Side chain replacements in a minibinder against a four helix bundle

The starting design is a 70-residue helical minibinder that lays its second helix against the target, a four helix bundle protein from unclassified Candidatus Saccharibacteria. Its third and fourth helices and the loop between them add further contacts. All structures and binding outcomes here are computed predictions, and none is an experimental measurement.

Target: MNISQIKAQKLEDRMMVFAVSCIDLARNTSKTAENKVILNQLVRAASSVGANYTEANNAISKLDFRNKLYIAKKEAEESRYWLRLLGMSNPEVETAELVNESTELLLILQKSVSTLKNGN

Starting binder: MELTEEEREVLARRFGERGSERYLVFAAYYRAFLNRNPGASIVRPEDFERFVEFVRRTEGDIPEAYREAL

Predicted complex (target, then binder):
């Protein structure tokens, strides 16, 4: 693997850890009817960050790469949204660390999208 | 804390039938609102207006399906 492939793999691994952390949070949160909806949306969005990023790294065209990367960014934004709603509606649930991680992933993806728009 | 039947009726009337995904998302928003505004109740029109503003302020990247209910 070259340096770019190593960096991509490390970010994919980080996104997997994020998804697993959200799944663990869901497993340990009380399953009220409201919480079931929020947690289902969170787990879907969190899992999709890495799935779309991996697809971007395997894209068959430059346009396909950009589209998948943008989707991964949107899924990180949505993950943060559901984490924030969960924490606000359930004060006993600790969400701050995952909100911070979703924000960091969002910023990384935003920088990558911006670099592509500038012709790289 | 359990929502009163009157509160549940207000939520259902505005946001969708009880048990629907939309209703449950807005019920979660309402719990978030109550956590920050103890003693509030959307049965009172002024508190309902404050609740709607609270949701709008926290909207962020709310999925489009929920945005229409505001």
């Amino acid at each position: 693997m070259n340096i770019s492939q190593i960096k991509a793999q490390k970010l994919e691994d980080r996104m997997m850890v994020f998804a697993v952390s959200c799944i663990d949070l869901a497993r340990n949160t009380s399953k009220t009817a409201e919480n079931k909806v929020i947690l289902n949306q969170l787990v879907r969005a969190a899992s999709s960050v890495g799935a779309n990023y991996t697809e971007a790294n395997n894209a068959i065209s430059k346009l396909d790469f950009r589209n998948k990367l943008y989707i991964a960014k949107k899924e990180a934004e949505e993950s943060r949204y559901w984490l924030r709603l969960l924490g606000m509606s359930n004060p006993e649930v600790e969400t701050a660390e995952l909100v911070n991680e979703s924000t960091e992933l969002l910023l990384i993806l935003q920088k990558s999208v911006s670099t592509l728009k500038n012709g790289n | 804390m359990e929502l009163t039947e009157e509160e549940r009726e207000v939520l259902a009337r505005r946001f969708g039938e009880r048990g629907s995904e939309r209703y449950l998302v807005f019920a979660a928003y309402y719990r978030a609102f109550l956590n920050r505004n103890p003693g509030a109740s959307i049965v009172r029109p002024e508190d309902f207006e404050r609740f709607v503003e609270f949701v709008r302020r926290t909207e962020g990247d709310i999925p489009e399906a929920y945005r229409e209910a505001l």

Along the binder's second helix, Glu21 hydrogen bonds to target Gln41, Leu24 rests on target Ala33, Glu34 and Val37, and Arg31 forms a salt bridge with that same Glu34. Binder Tyr29 hydrogen bonds to target Tyr81, while binder Ala32 lies against target Met88 and Ser89. Each variant is compared with the parent sequence, meaning the best design up to that point, and replacements always refer to the binder.

Following A32L, the complex is predicted to be far less stable. The parent's Ala32 fits against target Met88 and Ser89, whereas the leucine variant has no reliable modelled pose. A branched side chain probably needs more room than this spot offers, so alanine stays.

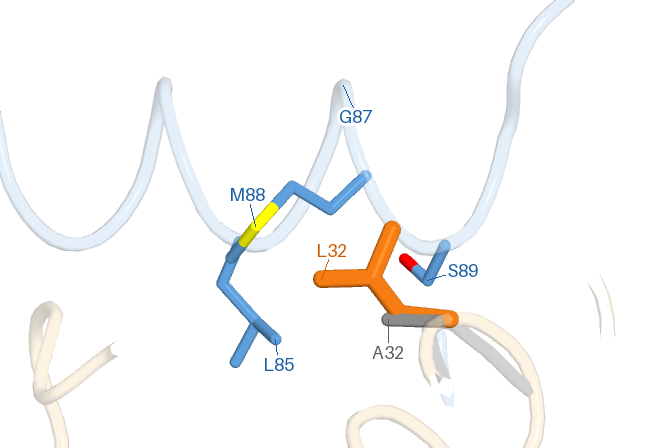
A32L laid onto the parent's pose near target Leu85, Met88 and Ser89, with the old side chain gray, the new one orange and target residues blue. In every panel, a dashed line is a polar contact in that particular model; the text follows the consensus of the predictions, so the two can differ.

Checked in silico, E59F looks like a large upgrade. Glu59, in the third helix, has no lasting contact with the target, but phenylalanine reaches target Tyr81, Leu85 and Met88. Binder Arg36 and Phe54 also gain contact with Met88, and Arg31 with target Ser89, although Pro63 leaves target Trp82. An aromatic ring plausibly covers this nonpolar patch much better than a carboxylate, which prefers water. This variant becomes the parent sequence.

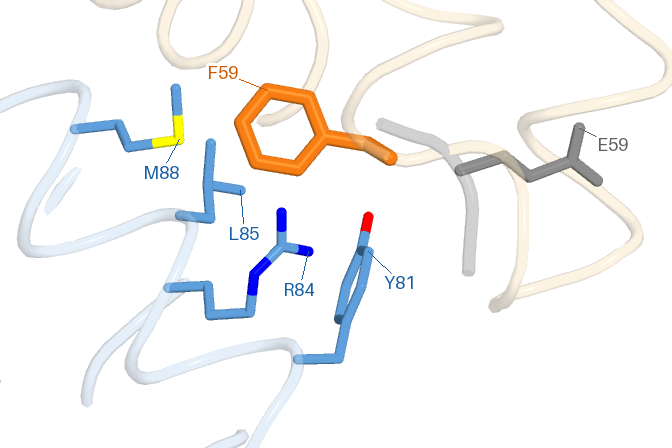
E59F with target Tyr81, Arg84, Leu85 and Met88.

The takeaway for L24M is that predicted binding deteriorates. Methionine touches the same target Ala33, Glu34 and Val37 as leucine, and binder Ala28 gains target Ile38, so the contacts do not explain the decline. Leucine is retained.

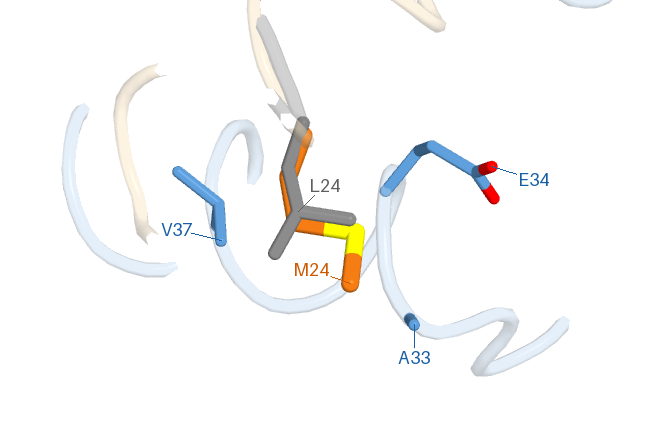
L24M with target Ala33, Glu34 and Val37.

Modelled against the target, L24N/P63K falls below the parent sequence. Asn24 keeps leucine's neighbors but offers a polar amide to a partly nonpolar surface. In the loop, Lys63 trades proline's contact with target Tyr81 for a salt bridge to target Glu78. Either replacement could be responsible, and neither is kept.

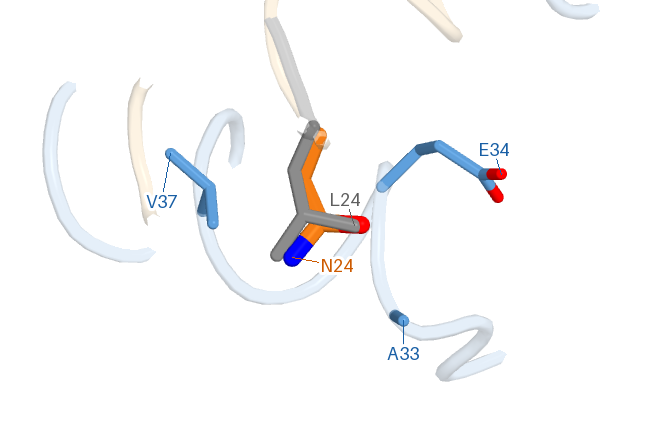
L24N with target Ala33, Glu34 and Val37.

Following A28M/R36Y, predicted affinity decreases sharply. Ala28, in the second helix, touches target Leu85, and methionine extends to target Glu34, Ile38 and Ser89 as well. Tyr36 meets target Met88 as arginine does. However, binder Val25 loses target Trp82 and binder Ala27 loses Glu34. The added bulk may push the helix out of its seat, though the replacements cannot be judged separately. Both are dropped.

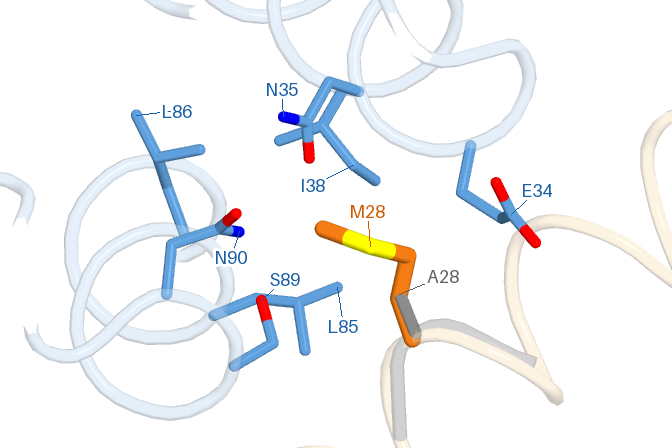
A28M with surrounding target residues, including Glu34, Ile38, Leu85 and Ser89.

With A28T, the modelled complex is much less stable. Threonine keeps target Leu85 and adds Ile38, but binder Val25 again loses target Trp82. Here position 28 changes alone, which suggests that even modest enlargement disturbs the fit. Threonine also favors helices less than alanine, which remains in place.

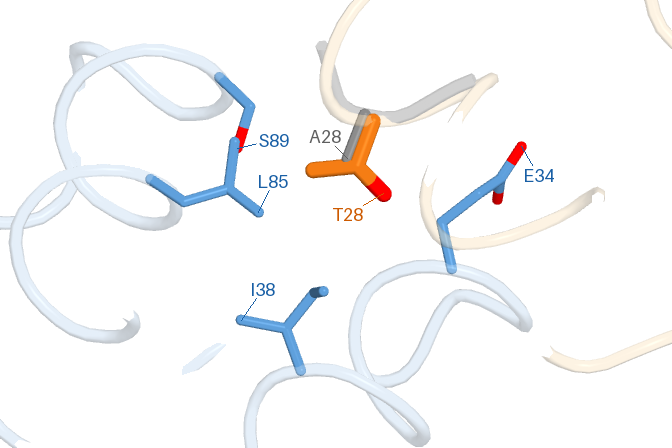
A28T with target Glu34, Ile38, Leu85 and Ser89.

In silico, I62G/E68R looks like an upgrade. Ile62 in the loop lies against target Tyr81, which glycine only grazes, while binder Pro63 picks up target Glu78. Position 68, in the fourth helix, has no persistent target contact with either side chain. Glycine may let the loop settle more comfortably, or the altered charge may help. The pair is carried forward.

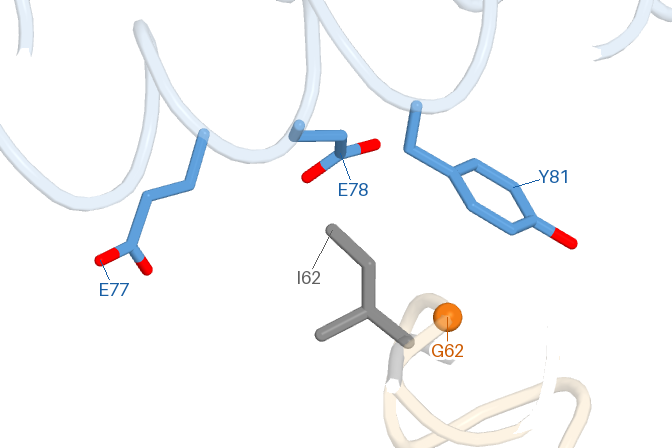
I62G with target Glu77, Glu78 and Tyr81.

For A32Q, predicted binding deteriorates greatly. Glutamine holds target Met88 but loses Ser89, and binder Ala27, Ala28 and Arg31 lose contact with target Glu34, Leu85 and Ser89, respectively. A new salt bridge from binder Asp61 to target Arg84 does not compensate. A polar and a nonpolar enlargement have now both fared badly at position 32, pointing to size as the problem. Alanine stays.

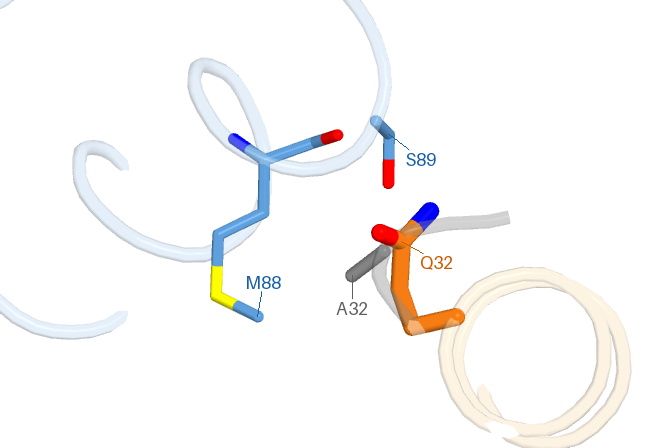
A32Q with target Met88 and Ser89.

The prediction for F59M/P63E places it far below the parent sequence. Phe59 covers target Tyr81, Leu85 and Met88, and Pro63 here meets target Glu78, Tyr81 and Trp82, but neither new residue holds a stable contact. Binder Thr58 also loses a backbone hydrogen bond to target Arg84. Binder Ala65 and Arg68 find new partners, including a salt bridge from Arg68 to Glu78, yet these apparently cannot replace the packing of the rings. The variant is set aside.

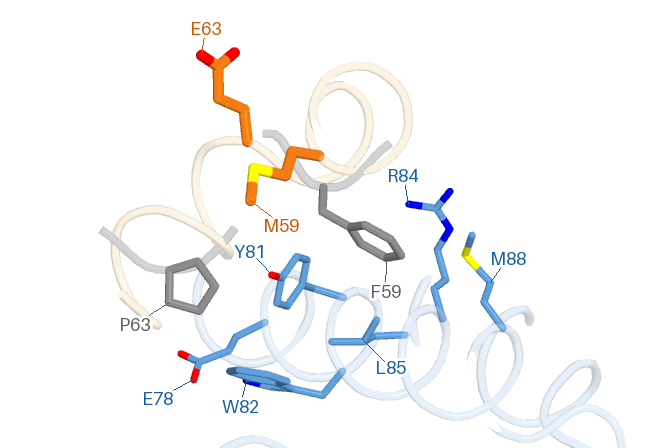
F59M/P63E with target Glu78, Tyr81, Trp82, Arg84, Leu85 and Met88.

Following F54L, expected affinity decreases. Phe54, in the third helix, reaches target Met88, and leucine makes no sustained contact. The shorter side chain probably leaves part of that methionine uncovered, so phenylalanine is kept.

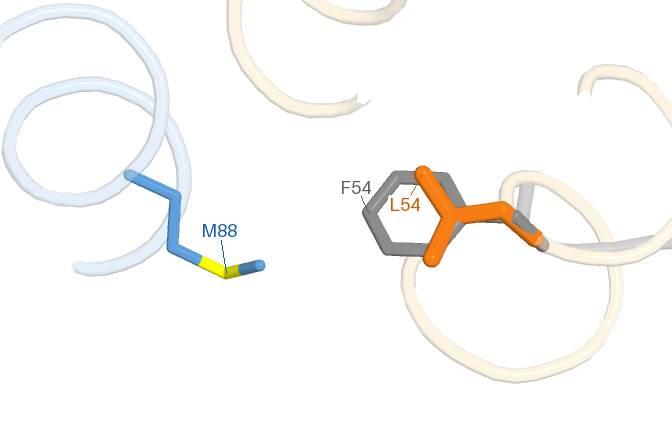
F54L with target Met88.

With N35H/Y66L, the complex is predicted to be about equally stable. His35 keeps asparagine's contact with target Pro91 but loses its hydrogen bond to the backbone of target Met88. Leu66, in the fourth helix, keeps tyrosine's contact with target Trp82 and adds Tyr81. The changes may offset each other, or both may matter little. The parent sequence stands.

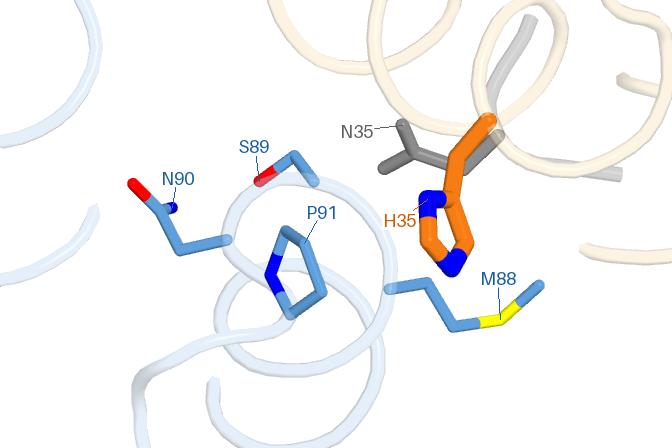
N35H with target Met88, Ser89, Asn90 and Pro91.

Checked in silico, E21D/F59A looks like a downgrade. The shorter Asp21 still touches target Val37 but loses the hydrogen bond to Gln41. Ala59 only brushes target Tyr81 and gives up Leu85 and Met88. Binder Tyr29 gains packing against Tyr81, while Arg31 loses target Ser89. Both shortened side chains surrender interactions, so either could contribute, and neither is kept.

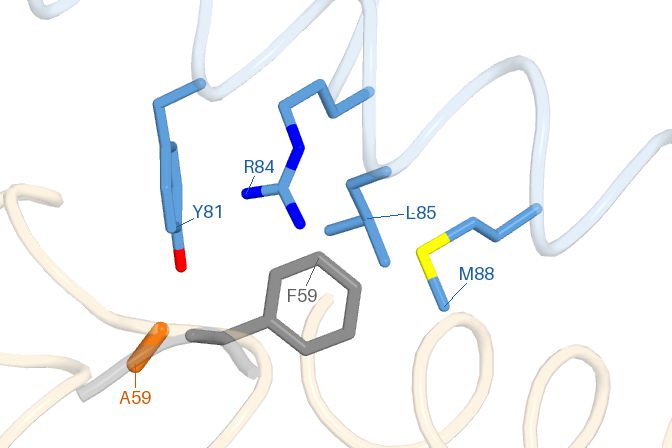
F59A with target Tyr81, Arg84, Leu85 and Met88.

The takeaway for E64D/A65E is that predicted binding improves. Neither position, at the start of the fourth helix, contacts the target consistently before or after, and binder Pro63 loses target Glu78. The contacts therefore offer no explanation, although acidic residues often stabilize the first turn of a helix. This variant becomes the parent sequence.

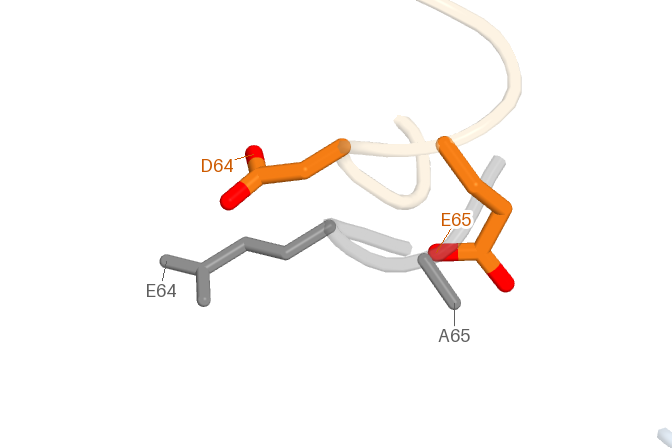
E64D/A65E, with no target residue close enough to be drawn.

Modelling places R31K/T58L about level with the parent sequence. Lysine preserves arginine's salt bridge to target Glu34 and its contact with Ser89. Leu58 keeps the backbone hydrogen bond to target Arg84 but loses threonine's contact with Met88, while binder Phe59 gains contact with Arg84 and a backbone hydrogen bond to target Tyr81. The main interactions survive, but with no clear gain the pair is not adopted.

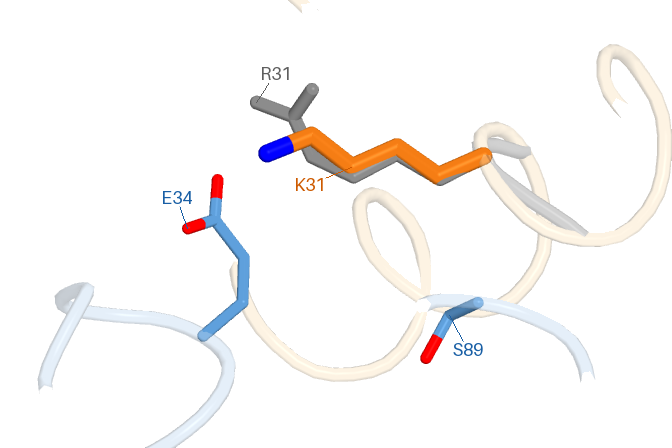
R31K with target Glu34 and Ser89.

Following A27R/R31F, predicted affinity is roughly maintained. Phe31 lies against target Glu34 and Ser89 but cannot form arginine's salt bridge. Arg27, one helical turn away, supplies that bridge where alanine merely touches Glu34, and binder Ala28 also gains contact with it. The glutamate seems able to accept a positive partner from either position. The parent sequence is unchanged.

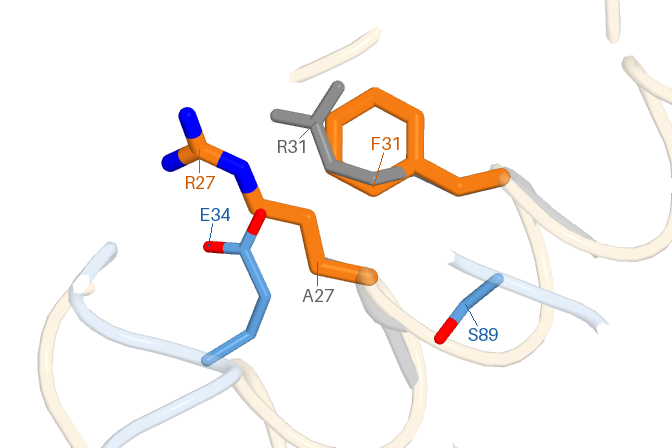
A27R/R31F with target Glu34 and Ser89.

With F59Y, the complex is predicted to be far less stable. Tyrosine keeps target Tyr81 and Leu85 but loses Met88. Its only addition is a hydroxyl, which may crowd this patch or be buried without a hydrogen bonding partner. Aromatic character alone appears insufficient, and phenylalanine stays.

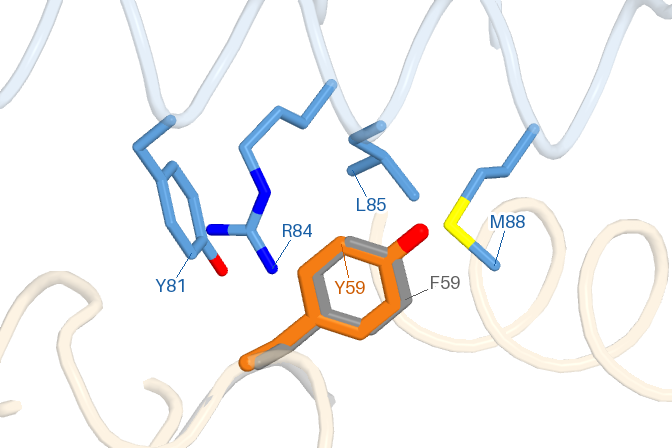
F59Y with target Tyr81, Arg84, Leu85 and Met88.

In silico, R31H/P63V looks like a large downgrade. Histidine, shorter than arginine and mostly uncharged, keeps target Ser89 but loses the salt bridge to Glu34, and this time nothing replaces it. Val63 only skims target Tyr81, where proline sits firmly. Either loss could matter, and both replacements are dropped.

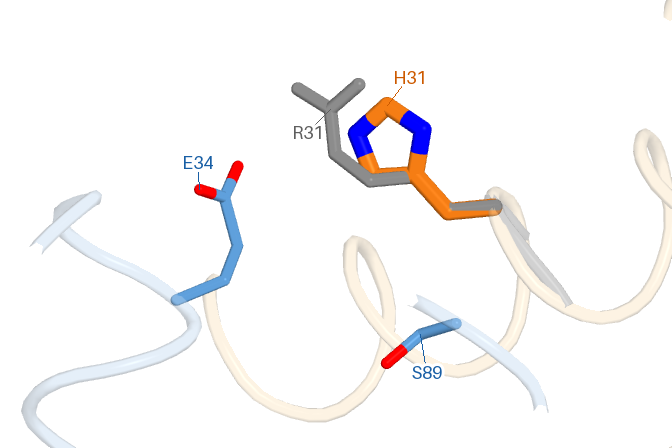
R31H with target Glu34 and Ser89.

For D61I/G62L, predicted binding deteriorates. Asp61 lightly touches target Tyr81 and Arg84, isoleucine only Tyr81, and position 62 stays at the fringe of Tyr81 either way. The contacts say little, but the loop may prefer the backbone shapes available to aspartate and glycine. Both original residues remain.

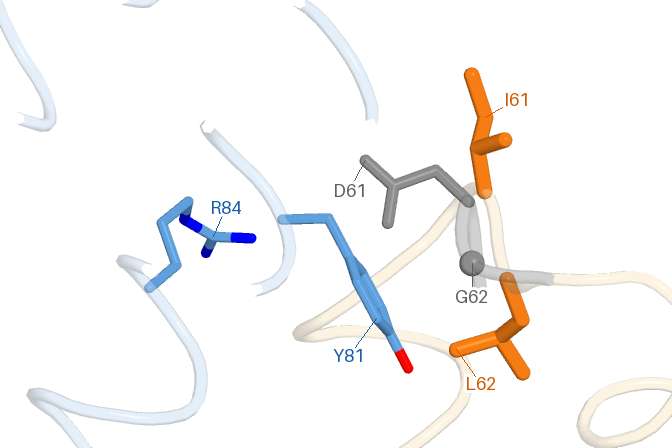
D61I/G62L with target Tyr81 and Arg84.

The prediction for A27L places it about level with the parent sequence. Leucine touches target Glu34 as alanine does, and binder Ala28 gains contact there too. Position 27 seems to have room for larger side chains without profiting from them, so alanine is retained.

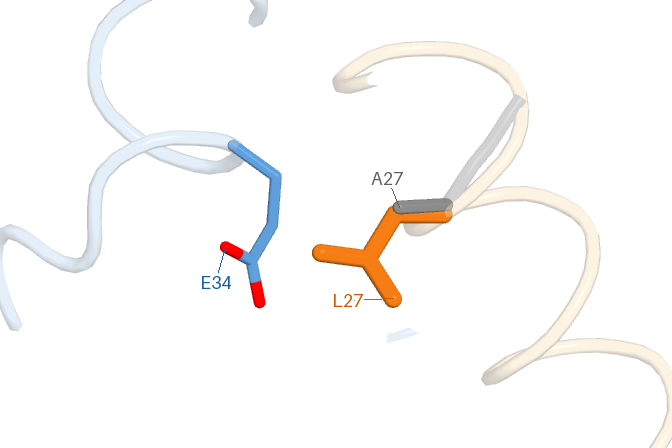
A27L with target Glu34.

The best design overall is the parent sequence established by E64D/A65E, carrying E59F/I62G/E64D/A65E/E68R. It is predicted to bind far better than the start, and its interface is modelled with confidence.

Final binder: MELTEEEREVLARRFGERGSERYLVFAAYYRAFLNRNPGASIVRPEDFERFVEFVRRTFGDGPDEYRRAL

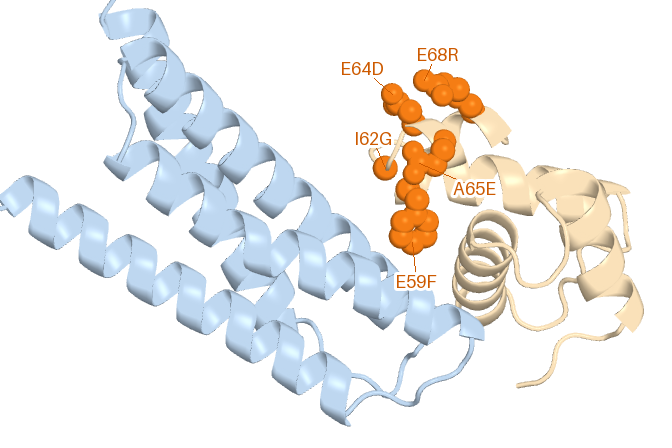
The whole final complex, with the target pale blue, the binder pale orange and side chains that differ from the start as orange spheres.

For this target, the predictions favor covering the patch formed by target Tyr81, Leu85 and Met88 with phenylalanine at binder position 59, supported by binder Phe54. They favor alanine at binder positions 28 and 32, where the second helix appears to sit close against the target, and leucine at 24 beside target Val37. Target Glu34 seems best served by a positive partner, whether arginine or lysine at binder position 31 or arginine at 27. Binder Glu21, Gly62 and Pro63 are worth keeping, as are Asp64, Glu65 and Arg68 away from the interface, though all were tested only in pairs. The predictions argue against enlarging positions 28 and 32, adding a hydroxyl at 59, shrinking 54 or making the loop more hydrophobic at 61 and 62.